# Editing a minibinder against a DUF47 family protein

The target, a DUF47 family protein from a Candidatus Woesearchaeota archaeon: MQIHDSLKRQEMSKKITRIVQSWVQDMLHDVEKAIRDLQNGSDGKAKEVIHDFIAKDEKELVLIEAQVRLDEHDQGLLRQNSDVITLKQLAELALLELDNKEEKAALVLLQKMQMLAAEVEEVEMSML

The starting minibinder: MSEERLEEIKEEADELKDKAADVLEDPDVDDDTIAEVFAEVADAARDLFRIAKSASSDDSRPIRRIGRDLAYVAYVLALARLLRRRRRRRRR

Nothing here is measured: all structures and binding outcomes are computed predictions.

## 1. What do D31Q and Y72W do?

They make a poorer predicted binder than the starting design, which remains the baseline. In binder helix 2, Gln31 only grazes target Gln75, against which Asp31 rests. In helix 3, Trp72 keeps tyrosine's contact with target Lys112 but loses Leu109, so the larger ring may fit less well.

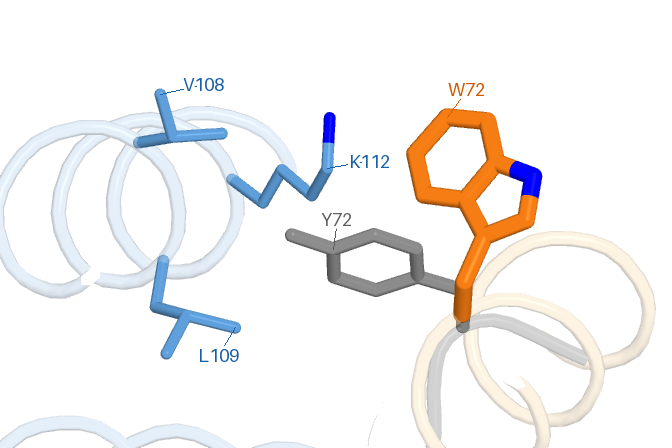
Y72W beside target Leu109 and Lys112, with the old side chain gray, the new orange and target residues blue. Dashes in these pictures mark polar contacts in a single prediction; the text goes by what most predictions agree on, which may be fewer bonds.

## 2. How do F49Y and Y75F fare?

This candidate is a better predicted binder and becomes the baseline. In helix 2, Tyr49 keeps target Leu93 and trades Gln89 for Glu92 and Leu96. In helix 3, Phe75 still lies against target Lys112 and Leu116, a largely nonpolar patch that may suit a ring without a hydroxyl. Either edit could be responsible.

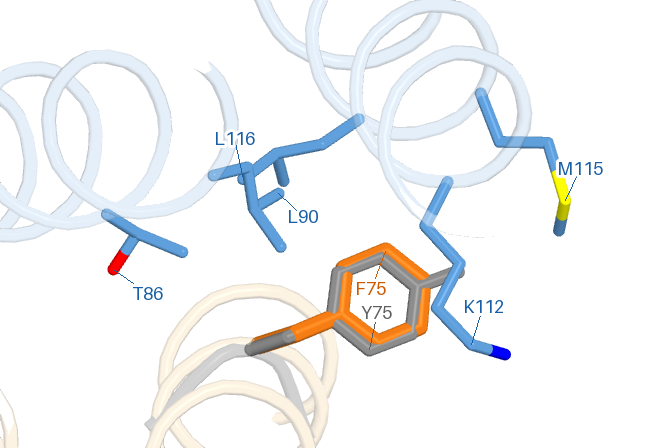
Y75F among target Lys112, Met115 and Leu116.

## 3. What follows from R64F and R85S?

A far poorer predicted binder results, and the baseline stands. On helix 3, Phe64 still touches target Glu97 and Asn100 but cannot form arginine's salt bridge and hydrogen bond with them. Ser85 removes a positive charge near target Arg79, yet the binder shifts, losing contacts with target Gln75.

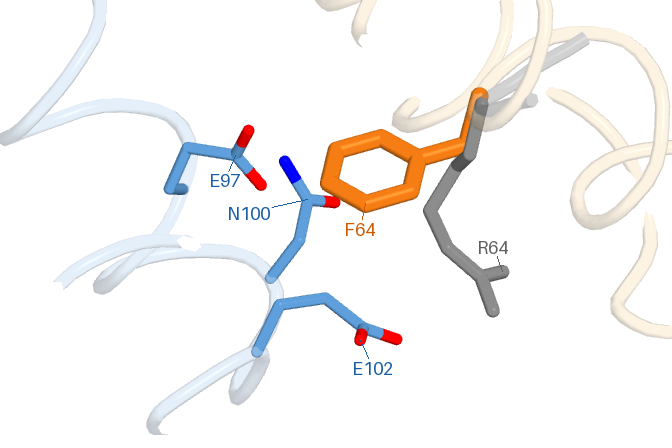
R64F near target Glu97, Asn100 and Glu102, with the old binder overlaid on the new pose.

## 4. What if Y72W accompanies F75Y?

The pair gives a poorer predicted binder and is dropped. Trp72 again loses target Leu109, while Tyr75 keeps target Lys112 and Leu116. Binder Tyr49 also leaves target Leu93. Both candidates with Trp72 fall behind, which casts suspicion on tryptophan without isolating it.

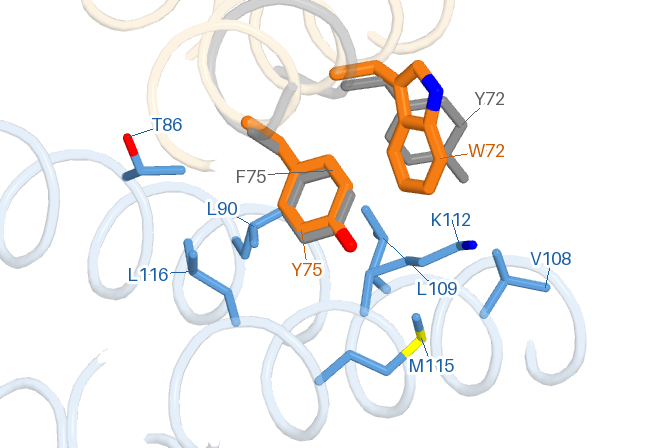
F75Y and Y72W beside target Leu109, Lys112 and Leu116.

## 5. Where do R64K and A74R lead?

They lead to a much poorer predicted binder, so neither stays. In the baseline, Arg64 bonds with target Glu97 and Asn100, and Ala74, further along helix 3, skims target Thr86 and Gln89. Lysine may be too short or arginine too bulky, but the candidate cannot be placed reliably, so its contacts offer no explanation.

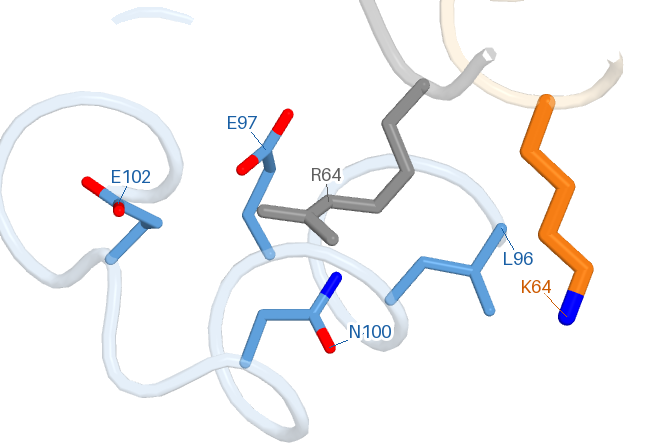
R64K near target Leu96, Glu97 and Asn100.

## 6. What comes of R68F and R85D?

The candidate is a far poorer predicted binder and is discarded. On helix 3, Phe68 meets nonpolar target Ala105, Val108 and Leu109 but gives up arginine's salt bridge to Glu97. Asp85 rests against target Arg79, removing a like-charge pairing. The binder shifts and loses target Gln75, perhaps because the missing bridge helps position it.

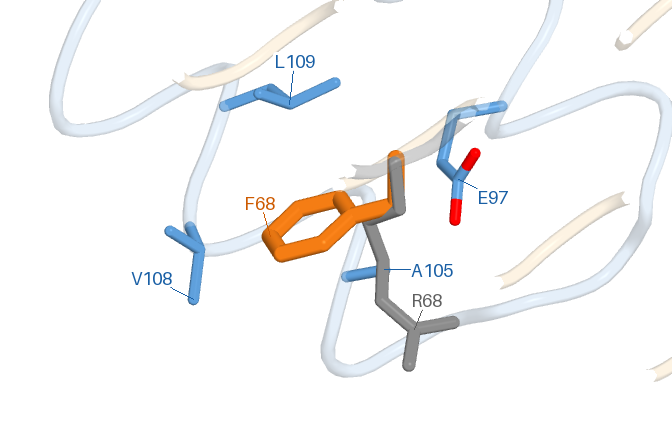
R68F near target Glu97, Ala105 and Leu109, with the old binder overlaid on the new pose.

## 7. How about F38E and R46I?

These helix 2 edits yield a much poorer predicted binder, leaving the baseline unchanged. Phe38 lies against target Ser82 and Ile85, while Arg46 hardly reaches target Gln89. Burying a charge in place of the ring could be costly, though the new placement is too uncertain to tell.

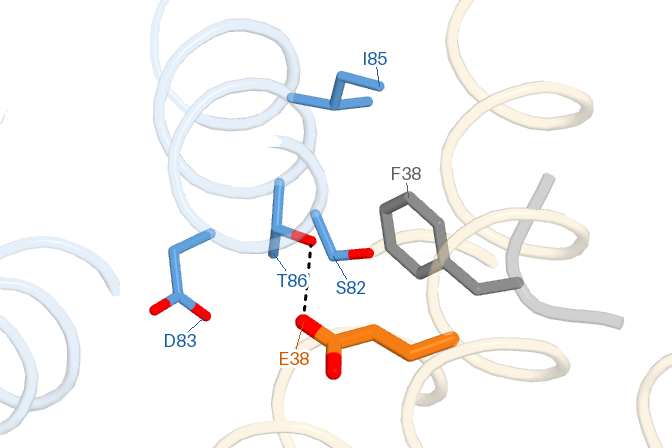
F38E beside target Ser82, Ile85 and Thr86.

## 8. What does Y72E do alone?

It makes a better predicted binder and joins the baseline. Tyrosine leans on target Leu109 and Lys112; glutamate gives up the leucine and forms a salt bridge with the lysine. That charge pairing plausibly explains the gain, even though binder Arg64 loses its hydrogen bond to target Asn100.

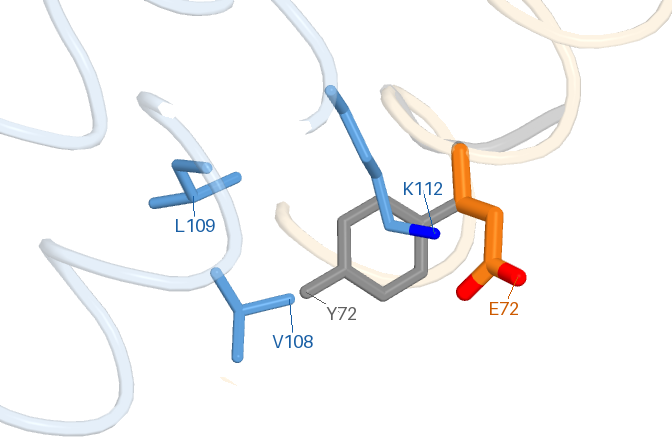
Y72E beside target Val108, Leu109 and Lys112.

## 9. What happens with D32S and R46Y?

The result is a far poorer predicted binder, and both are set aside. Early in helix 2, the shorter, uncharged Ser32 loses aspartate's hydrogen bond to target Gln75. Tyr46, like arginine, only brushes the target. The lost bond may matter, but these contacts hardly explain so large a drop.

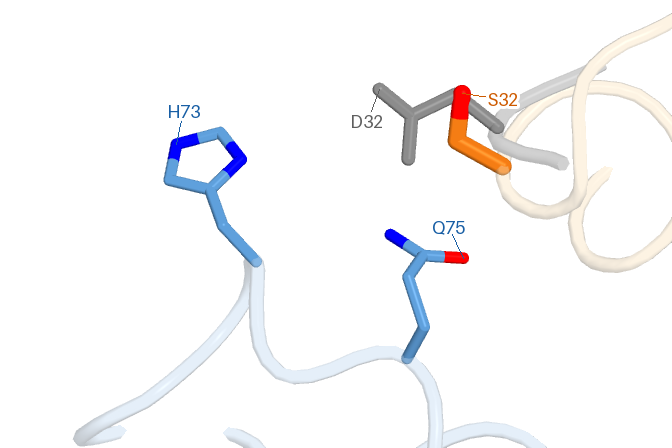
D32S near target His73 and Gln75.

## 10. How do A71G and E72Y compare with the baseline?

They give a comparable predicted binder, so the baseline holds. Gly71, like alanine, scarcely meets target Leu90 and Leu93. Tyr72 exchanges the salt bridge for packing against target Val108, Leu109 and Lys112, and binder Phe75 and Ala78 gain contacts. The added packing may offset the lost bridge.

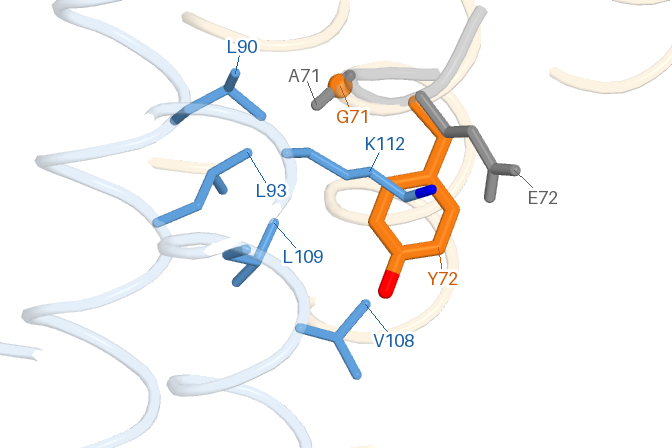
E72Y and A71G among target Leu90, Leu93, Leu109 and Lys112.

## 11. What is the effect of R46K and R68K?

Although both preserve charge, they produce a much poorer predicted binder and are dropped. Position 46 still just grazes target Gln89. Lys68 keeps target Leu109 but loses Ala105 and the Glu97 salt bridge, and binder Glu72 loses its bridge too. Arginine's reach and broad charged tip probably matter at 68.

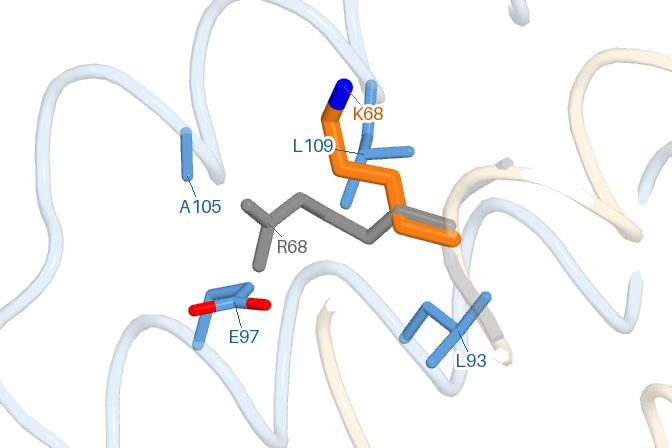
R68K beside target Glu97, Ala105 and Leu109.

## 12. What do R64H and A78P bring?

They bring a far poorer predicted binder, and the baseline stays. Histidine is shorter than arginine and mostly neutral, so it may not pair with target Glu97. Proline could distort helix 3 where Ala78 meets target Leu116. Without a dependable modelled complex, both explanations are conjecture.

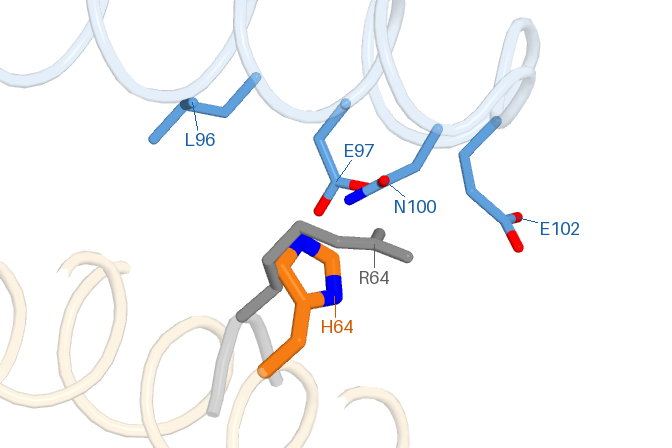
R64H near target Leu96, Glu97 and Asn100.

## 13. How do A42Q and L79R turn out?

Together they make a better predicted binder, the new baseline. In helix 2, Gln42 retains alanine's backbone hydrogen bond to target Gln89, adding packing against Ile85 and hydrogen bonds to Thr86 and the Ser82 backbone. In helix 3, binder Arg79 adds a salt bridge to leucine's contact with target Glu119, although binder Arg86 loses its own bridge there. Either edit may supply the gain.

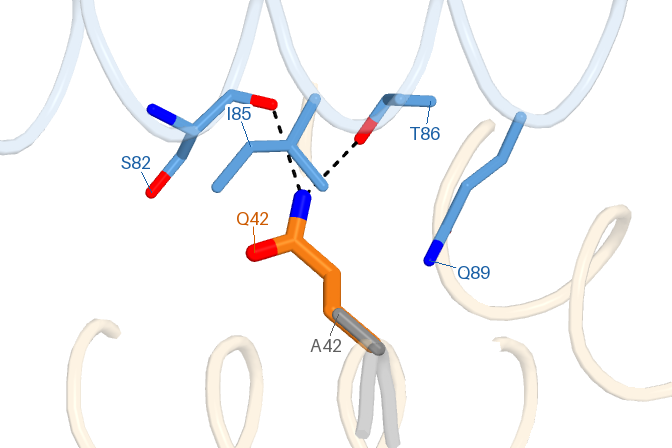
A42Q among target Ser82, Ile85, Thr86 and Gln89.

## 14. What does R46Q do by itself?

The candidate is neither a better nor a poorer predicted binder, so Arg46 stays. Glutamine forms a hydrogen bond with target Gln89, which arginine only skims. Such a bond may gain little if it merely replaces bonds to water.

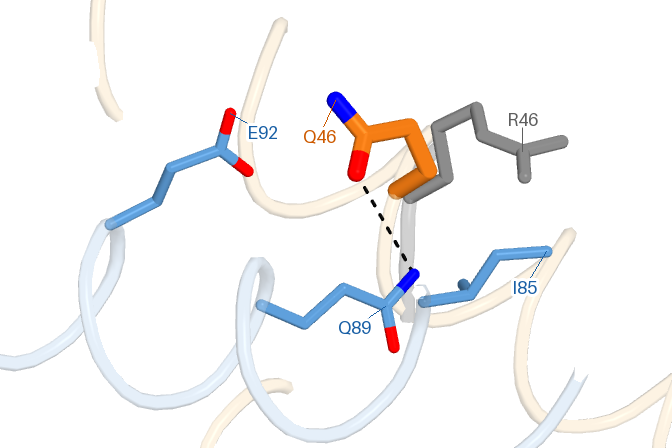
R46Q near target Ile85, Gln89 and Glu92.

## 15. And what about Y49I?

It gives a similar predicted binder and is not adopted. Tyrosine touches target Glu92 and Leu96, whereas isoleucine touches Gln89, Glu92 and Leu93, and binder Lys53 takes up target Leu96. An aromatic ring seems optional here.

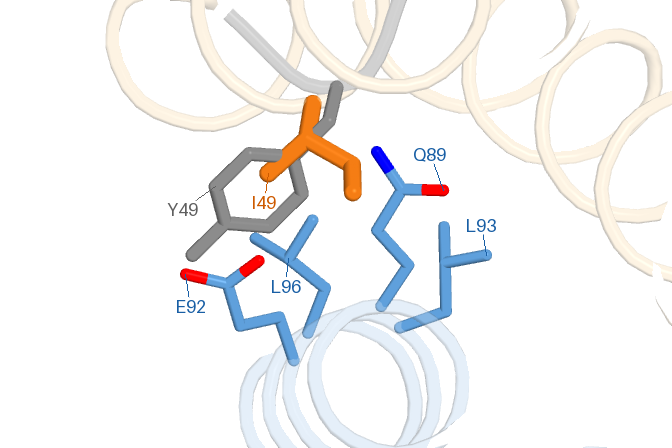
Y49I beside target Gln89, Glu92, Leu93 and Leu96.

## 16. What results from R61K and R64K?

A much poorer predicted binder emerges, and neither edit is kept. Lys61 loses a marginal contact with target Glu102. Lys64 loses the salt bridge to target Glu97 and hardly reaches Leu96 and Asn100, making it the likelier cause.

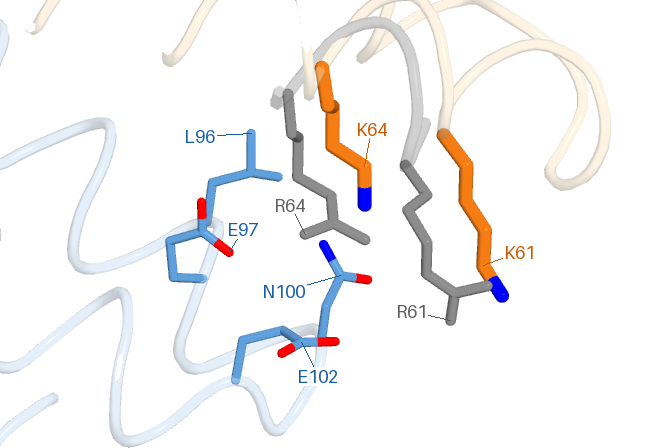
R64K and R61K near target Glu97, Asn100 and Glu102.

## Which design comes out best?

The last baseline, carrying F49Y, Y75F, Y72E, A42Q and L79R, is a far better predicted binder than the start, with a confidently modelled interface.

Its sequence: MSEERLEEIKEEADELKDKAADVLEDPDVDDDTIAEVFAEVQDAARDLYRIAKSASSDDSRPIRRIGRDLAEVAFVLARARLLRRRRRRRRR

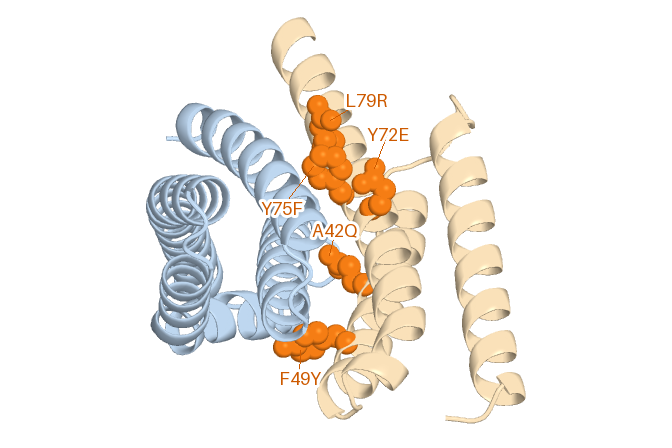
The final complex, with the target pale blue, the binder pale orange and side chains changed from the start as orange spheres.

## What does this target want from a binder?

Along helix 3, the predictions favor complementary charges around a nonpolar contact. Binder Arg64 and Arg68 pair with target Glu97, Glu72 with target Lys112, and Arg79 with target Glu119, while Phe75 covers target Met115 and Leu116. Of the retained edits, only Y72E shows its benefit in isolation.

Along helix 2, they favor hydrogen bonding from Asp32 and Gln42, a ring at 38, and tyrosine or isoleucine at 49. Position 46 accepts arginine or glutamine.

They argue against replacing Arg64 or Arg68, even with lysine, and against Trp72, Glu38, Ser32 or a proline in helix 3, though each warning rests on paired edits.